The target is a Faecalibacillus protein containing a TetR-like C-terminal domain, and the sequence used may be just one domain of it. The binding site is a largely helical surface toward its N-terminus.

Target: MFLSIVGESGYEIIKCMAYAFYDYATENKGIFEAMLWYNKYMIEEGNQVTHNTFDILFKILRKQNLSDETINHFIRTLRGFLEGYVLLVNRQAFGHPLSIQKSFDFSLNILINGVKNMEGK

Starting nanobody: QVQLQESGGGLVQAGGSLRLSCAASGSLSSFSLVGWYRQAPGKEREFVAGITRGGFTAYADSVKGRFTISRDNDTVYLQMNSLKPEDTAVYYCAAGTFVLATMSLNLDYWGQGTQVTVSS

Predicted starting complex, target first:
Amino acid sequence: MFLSIVGESGYEIIKCMAYAFYDYATENKGIFEAMLWYNKYMIEEGNQVTHNTFDILFKILRKQNLSDETINHFIRTLRGFLEGYVLLVNRQAFGHPLSIQKSFDFSLNILINGVKNMEGK
Amino acid sequence: QVQLQESGGGLVQAGGSLRLSCAASGSLSSFSLVGWYRQAPGKEREFVAGITRGGFTAYADSVKGRFTISRDNDTVYLQMNSLKPEDTAVYYCAAGTFVLATMSLNLDYWGQGTQVTVSS
């Protein structure tokens, strides 16, 4: 049900999810920091993190004629960007007068266009 | 449980405009994404436009430049300009919540739909 609604505009939905993350993590800084600590703790204790966390992103990207290997690289790339970017936003680390939100959009479009160029490979 | 109700559909000639509204039985501020989907007879439901809690807007390529999504506390709107016969469909309002731990968006709330018919 959910996937049939998203299939034809999958990349736009991925962008909406990225912005929903941005909104949530910048509005809930303490919860965001706790999540980062939880993930670090699980890895340091040798625990295996399940892949079910990004199931919907996987389903969307498979409809775009992308290999599982490419999808996993993209999910890692997107997660690193989102968490790193918001961490810097929350710590007021961007000094240049460019709009922080416009730069977020610019960067996200680079990532989306990059993975779109990998379709069929 | 929040309920969504669409209004503003109808019959319009090509080149005309319509404004759709989606009223929530509660506040829309608890939703991470609210948006519009449409379904023409014999076709799959497709994304039209979405707006996040922080004001980011996204549009399907087929409606970019012609449709504008906006929201206030209780209502989301879709301004539809330069309508084409291809825009004829039932338009649905949908809302979802973001789950940080799974980085997922669940579109669990849907309206009943409103018919938009564009005559040539």

Numbering runs sequentially along each chain, not by an antibody scheme. All structures here are computed, so every effect on binding is a prediction rather than a measurement. Mutations are always in the binder, and each design is compared with the template, the best design so far, which is initially the starting nanobody.

## Design 1: A58K/F98I

Would you expect A58K/F98I to destabilise the complex? Yes, it is predicted to be greatly destabilised. In the template, A58 in CDR2 rests against target E12, and F98 in CDR3 lies on target A20, F21 and Y24. Lysine might pair with E12 but needs much more room, while isoleucine gives up the flat ring. The variant has no reliable pose, and neither mutation can be singled out.

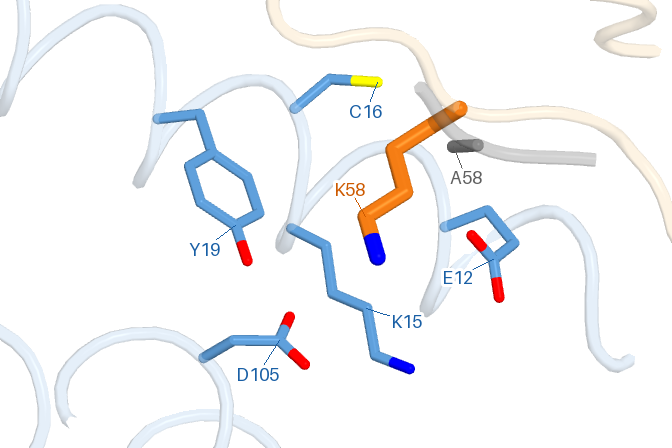
A58K near target E12, K15 and C16, with the old side chain gray, the new one orange and target residues blue. The close-ups each come from a single predicted structure, whose polar contacts are dashed; the text goes by what most predictions agree on, which may be fewer bonds.

## Design 2: F56K/F98V

Is F56K/F98V going to bind the target worse? Yes, worse, by prediction. The ring of F56 in CDR2 covers target K15, C16 and Y19. Lysine would put a positive charge beside K15, and valine at 98 offers less surface than phenylalanine. Either could hurt, but the model cannot place this variant with confidence.

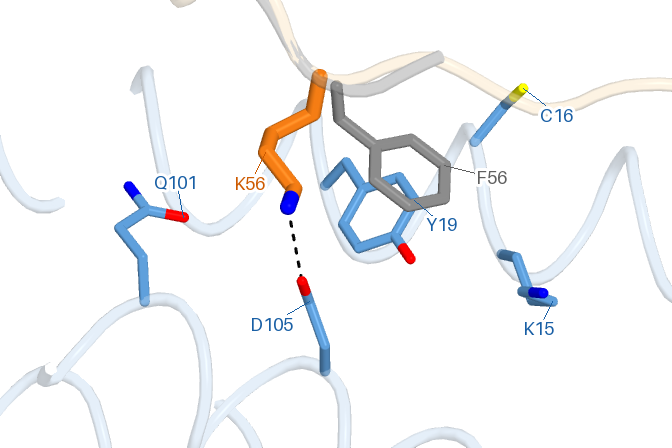
F56K near target K15, C16 and Y19.

## Design 3: L107W

Does L107W weaken or strengthen the binder's grip? Neither, the predicted grip is essentially unchanged. L107 in CDR3 touches target F2, whereas tryptophan touches neighbouring L3. Trading one hydrophobic contact for another apparently gains nothing, so the template stays.

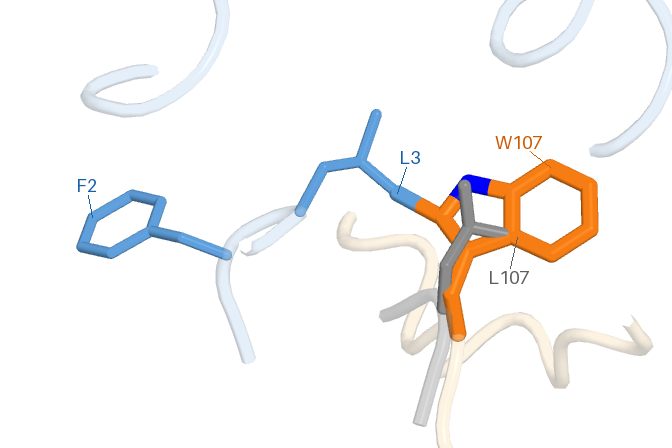
L107W with target F2 and L3.

## Design 4: F56I/Y59D

How does F56I/Y59D bind compared with the template? It is predicted to bind much more weakly. Isoleucine replaces the ring lying over target K15, C16 and Y19. In CDR2, Y59 only grazes target E12, but aspartate would bring a like charge near it. Lost packing and repulsion are both plausible, though no dependable pose emerges to show either.

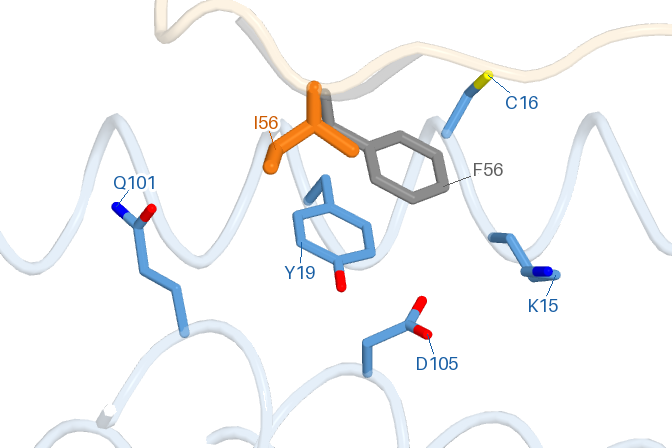
F56I near target K15, C16 and Y19, with the variant laid onto the earlier design's pose.

## Design 5: F98L/L107Y

Does F98L/L107Y affect binding? It doesn't appear to in the prediction. Leucine at 98 keeps target A20 and F21 but loses Y24. Tyrosine at 107 moves from target F2 to L3, as tryptophan did, and binder M103 gains contact with target M17. At least in this pairing, position 98 does not need a ring. The template is retained.

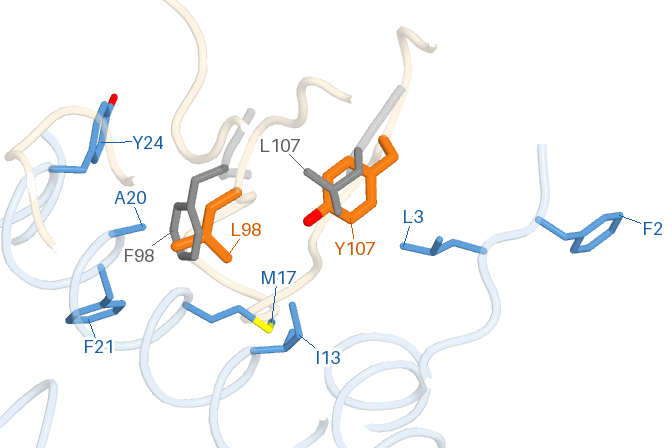
F98L/L107Y with target F2, L3, A20, F21 and Y24.

## Design 6: G54T

Would you expect G54T to destabilise the complex? Yes, the model suggests it does. The backbone of G54 in CDR2 hydrogen-bonds to target D23. Glycine allows close approach and unusual backbone angles, which a branched threonine may prevent. This remains an inference, since the variant's pose is uncertain.

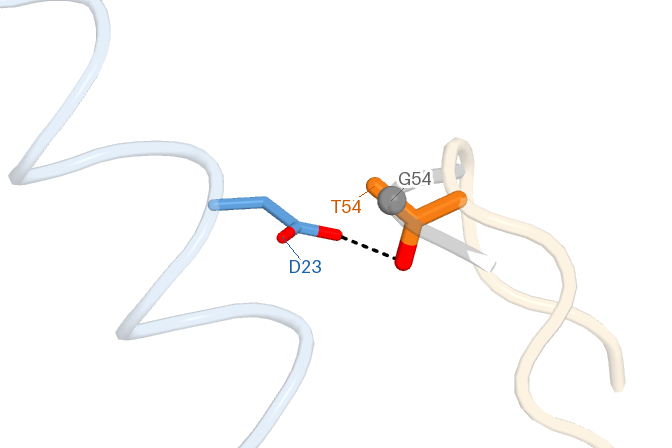
G54T beside target D23.

## Design 7: F56L/T102I

Is F56L/T102I going to bind worse? Yes, it is predicted to bind far worse. Leucine keeps position 56 hydrophobic but lacks the flat face that meets target K15, C16 and Y19. T102 in CDR3 just brushes target T53, and isoleucine removes its hydroxyl while adding bulk. No trustworthy pose is found, and this design alone cannot divide the blame.

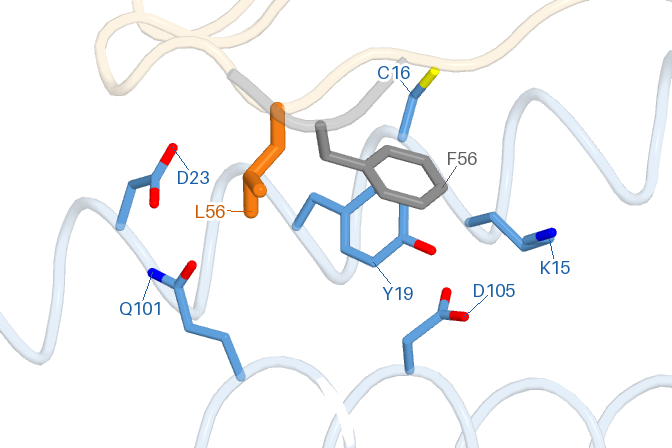
F56L near target K15, C16, Y19 and D23.

## Design 8: T52L/F98W

Does T52L/F98W weaken or strengthen the grip? It is predicted to weaken it greatly. T52 in CDR2 lies at the edge of contact with target C16, Y19 and D23, while F98 already meets target A20, F21 and Y24. Both replacements are larger, so crowding is possible, but there is no convincing pose to confirm it.

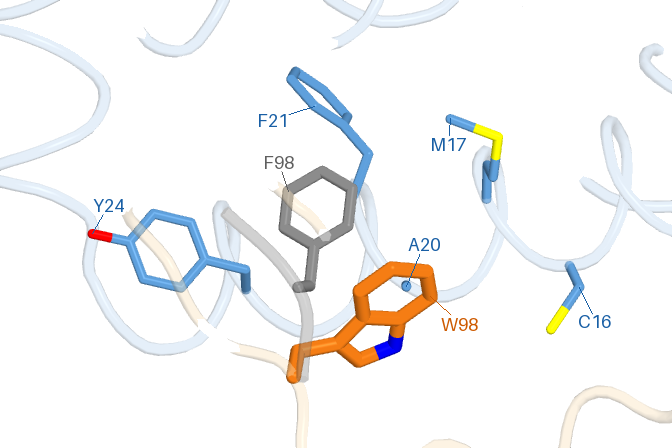
F98W near target A20, F21 and Y24.

## Design 9: F56L

How does F56L alone bind compared with the template? More weakly, according to the model, and again without a settled pose. Even a hydrophobic substitute falls short, suggesting that target K15, C16 and Y19 favor an aromatic ring. The loss is smaller than in design 7, so T102I probably added a cost there.

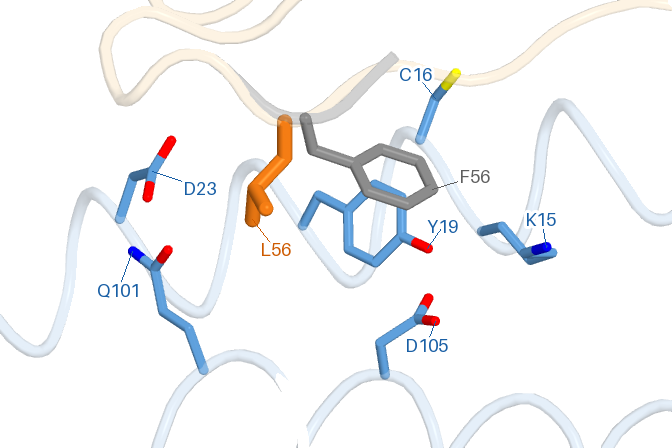
F56L with target K15, C16 and Y19.

## Design 10: F98H

Does F98H affect binding? It seems to: predicted binding weakens. Histidine keeps a ring but is smaller and more polar, probably a poor match for target A20, F21 and Y24. The variant's pose is unresolved. Given design 5, hydrophobicity may matter more here than aromaticity.

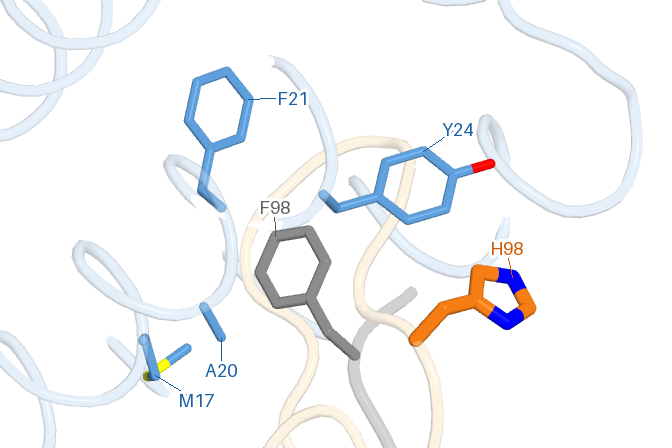
F98H near target M17, A20, F21 and Y24.

## Design 11: G50L

Would you expect G50L to destabilise the complex? No, the complex is predicted to be stabilised. G50 in CDR2 makes no steady target contact, whereas leucine reaches target C16, probably filling empty space with hydrophobic surface. Binder A58 now meets C16 too, and the backbone of binder M103 gains a hydrogen bond to target T53. This design becomes the template.

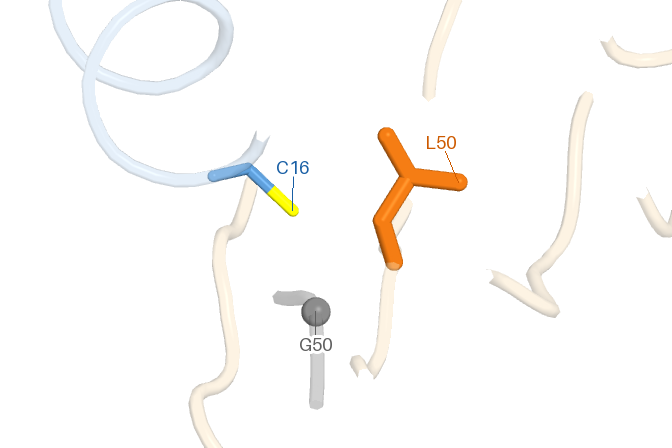
G50L beside target C16.

## Design 12: F98H/L100I

Is F98H/L100I going to bind worse? Yes, the model says worse. In the new template, F98 touches target Y24, while histidine sits against A20 and F21. L100 in CDR3 contacts target Y24, I31 and M35, while isoleucine contacts F21, Y24, A25 and F32.

Binder T102 gains packing and a hydrogen bond with target T53. Binder M103 reaches target L82 but loses M35 and its backbone bond to T53. These exchanges do not clearly explain the loss, though polar histidine is again a suspect.

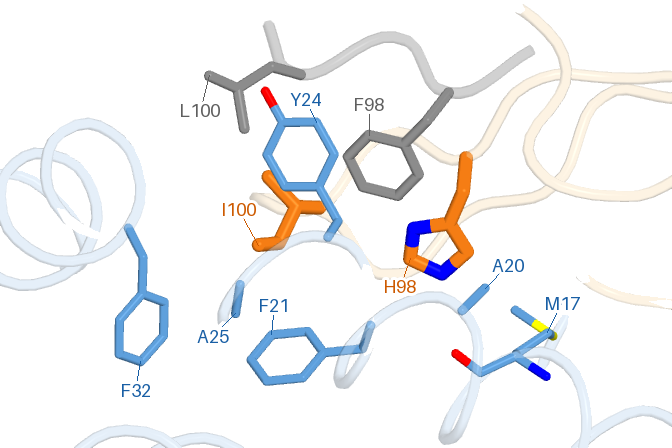
F98H/L100I with target A20, F21, Y24, A25 and F32, the old binder laid onto the new pose.

## Design 13: L100I

Does L100I alone weaken or strengthen the grip? Neither, the computed grip is about the same. Isoleucine meets target Y24, I31 and M35 just as leucine does, so this patch seems to accept either shape. That points to F98H as the main liability in design 12. The template keeps leucine.

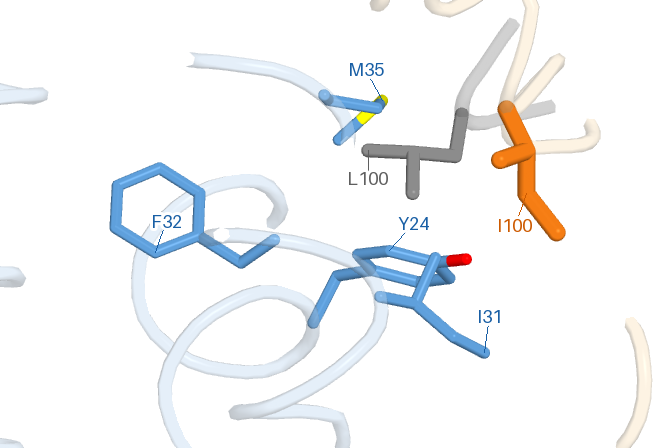
L100I with target Y24, I31, F32 and M35.

## Design 14: G54S/A58T

How does G54S/A58T bind compared with the template? It is predicted to bind more weakly. Serine keeps the backbone hydrogen bond to target D23 and adds one from its side chain. Threonine at 58 trades packing against target E12 and C16 for a hydrogen bond to E12.

The pose shifts: binder F98 gains target A20 and L100 gains F21, but framework F47 loses target S9 and I13, and M103 loses target M35. The new hydrogen bonds may not repay the lost packing, though neither mutation is isolated.

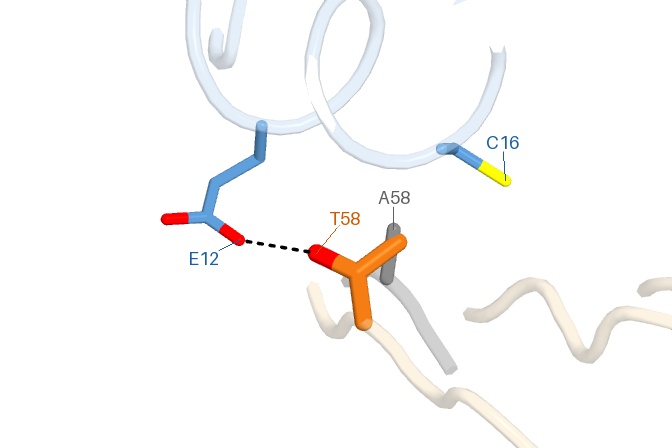
A58T with target E12 and C16.

## Design 15: A58V/L107E

Does A58V/L107E affect binding? It seems to: predicted binding improves greatly. Valine keeps alanine's contacts with target E12 and C16 while offering more nonpolar surface. L107 touches target M1 in this template, but glutamate has no steady partner.

The pose shifts, and L33 in CDR1 moves from target C16 to L3. Framework Y37 gains a hydrogen bond to the backbone of target F2 and contact with I5. Binder K64 loses its salt bridge to target E12, and L100 loses target I31. A better fit against the target's N-terminus may explain the gain, but it cannot be assigned to either mutation. Both are carried forward.

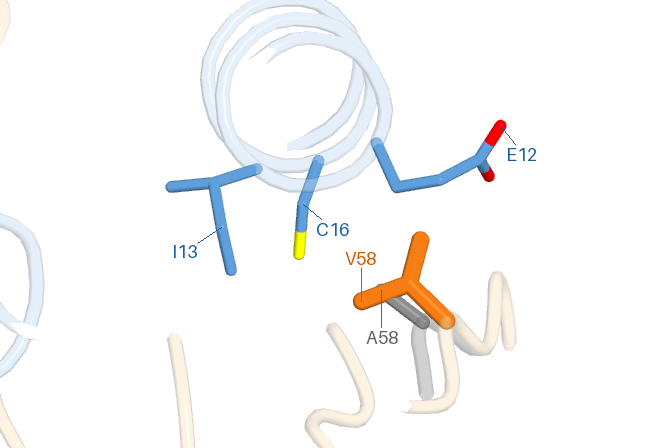
A58V with target E12, I13 and C16.

## What this target favors

The best design overall is G50L/A58V/L107E, predicted to bind far better than the start, with a moderately confident interface.

Final nanobody: QVQLQESGGGLVQAGGSLRLSCAASGSLSSFSLVGWYRQAPGKEREFVALITRGGFTVYADSVKGRFTISRDNDTVYLQMNSLKPEDTAVYYCAAGTFVLATMSLNEDYWGQGTQVTVSS

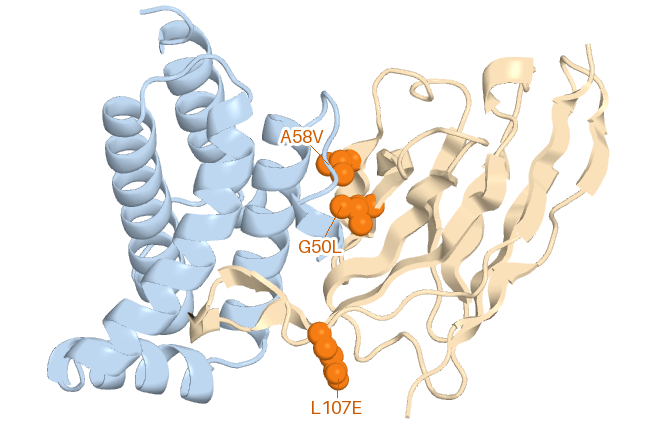
The final complex, with the target pale blue, the binder pale orange and side chains that differ from the start as orange spheres.

The predictions favor hydrophobic cover around target C16: leucine at binder position 50, phenylalanine at 56 and a compact nonpolar residue at 58, valine in the best design. Beside these, binder T52 and the G54 backbone hydrogen-bond to target D23, and binder R53 forms a salt bridge with target E27.

In CDR3, the predictions favor phenylalanine or possibly leucine at 98, against target A20 and F21, and leucine or isoleucine at 100, near target Y24. Binder T102 and M103 meet target T53, while Y37, L105, D108 and W110 gather around target F2. Position 107 needs no hydrophobic contact in the final model.

The clearest changes to avoid are leucine at 56, histidine at 98 and threonine at 54, each predicted to weaken binding alone. Other replacements at those positions, except leucine at 98, also fare poorly, though only in pairs. Extra hydrogen bonds that come at the expense of packing do not appear to pay.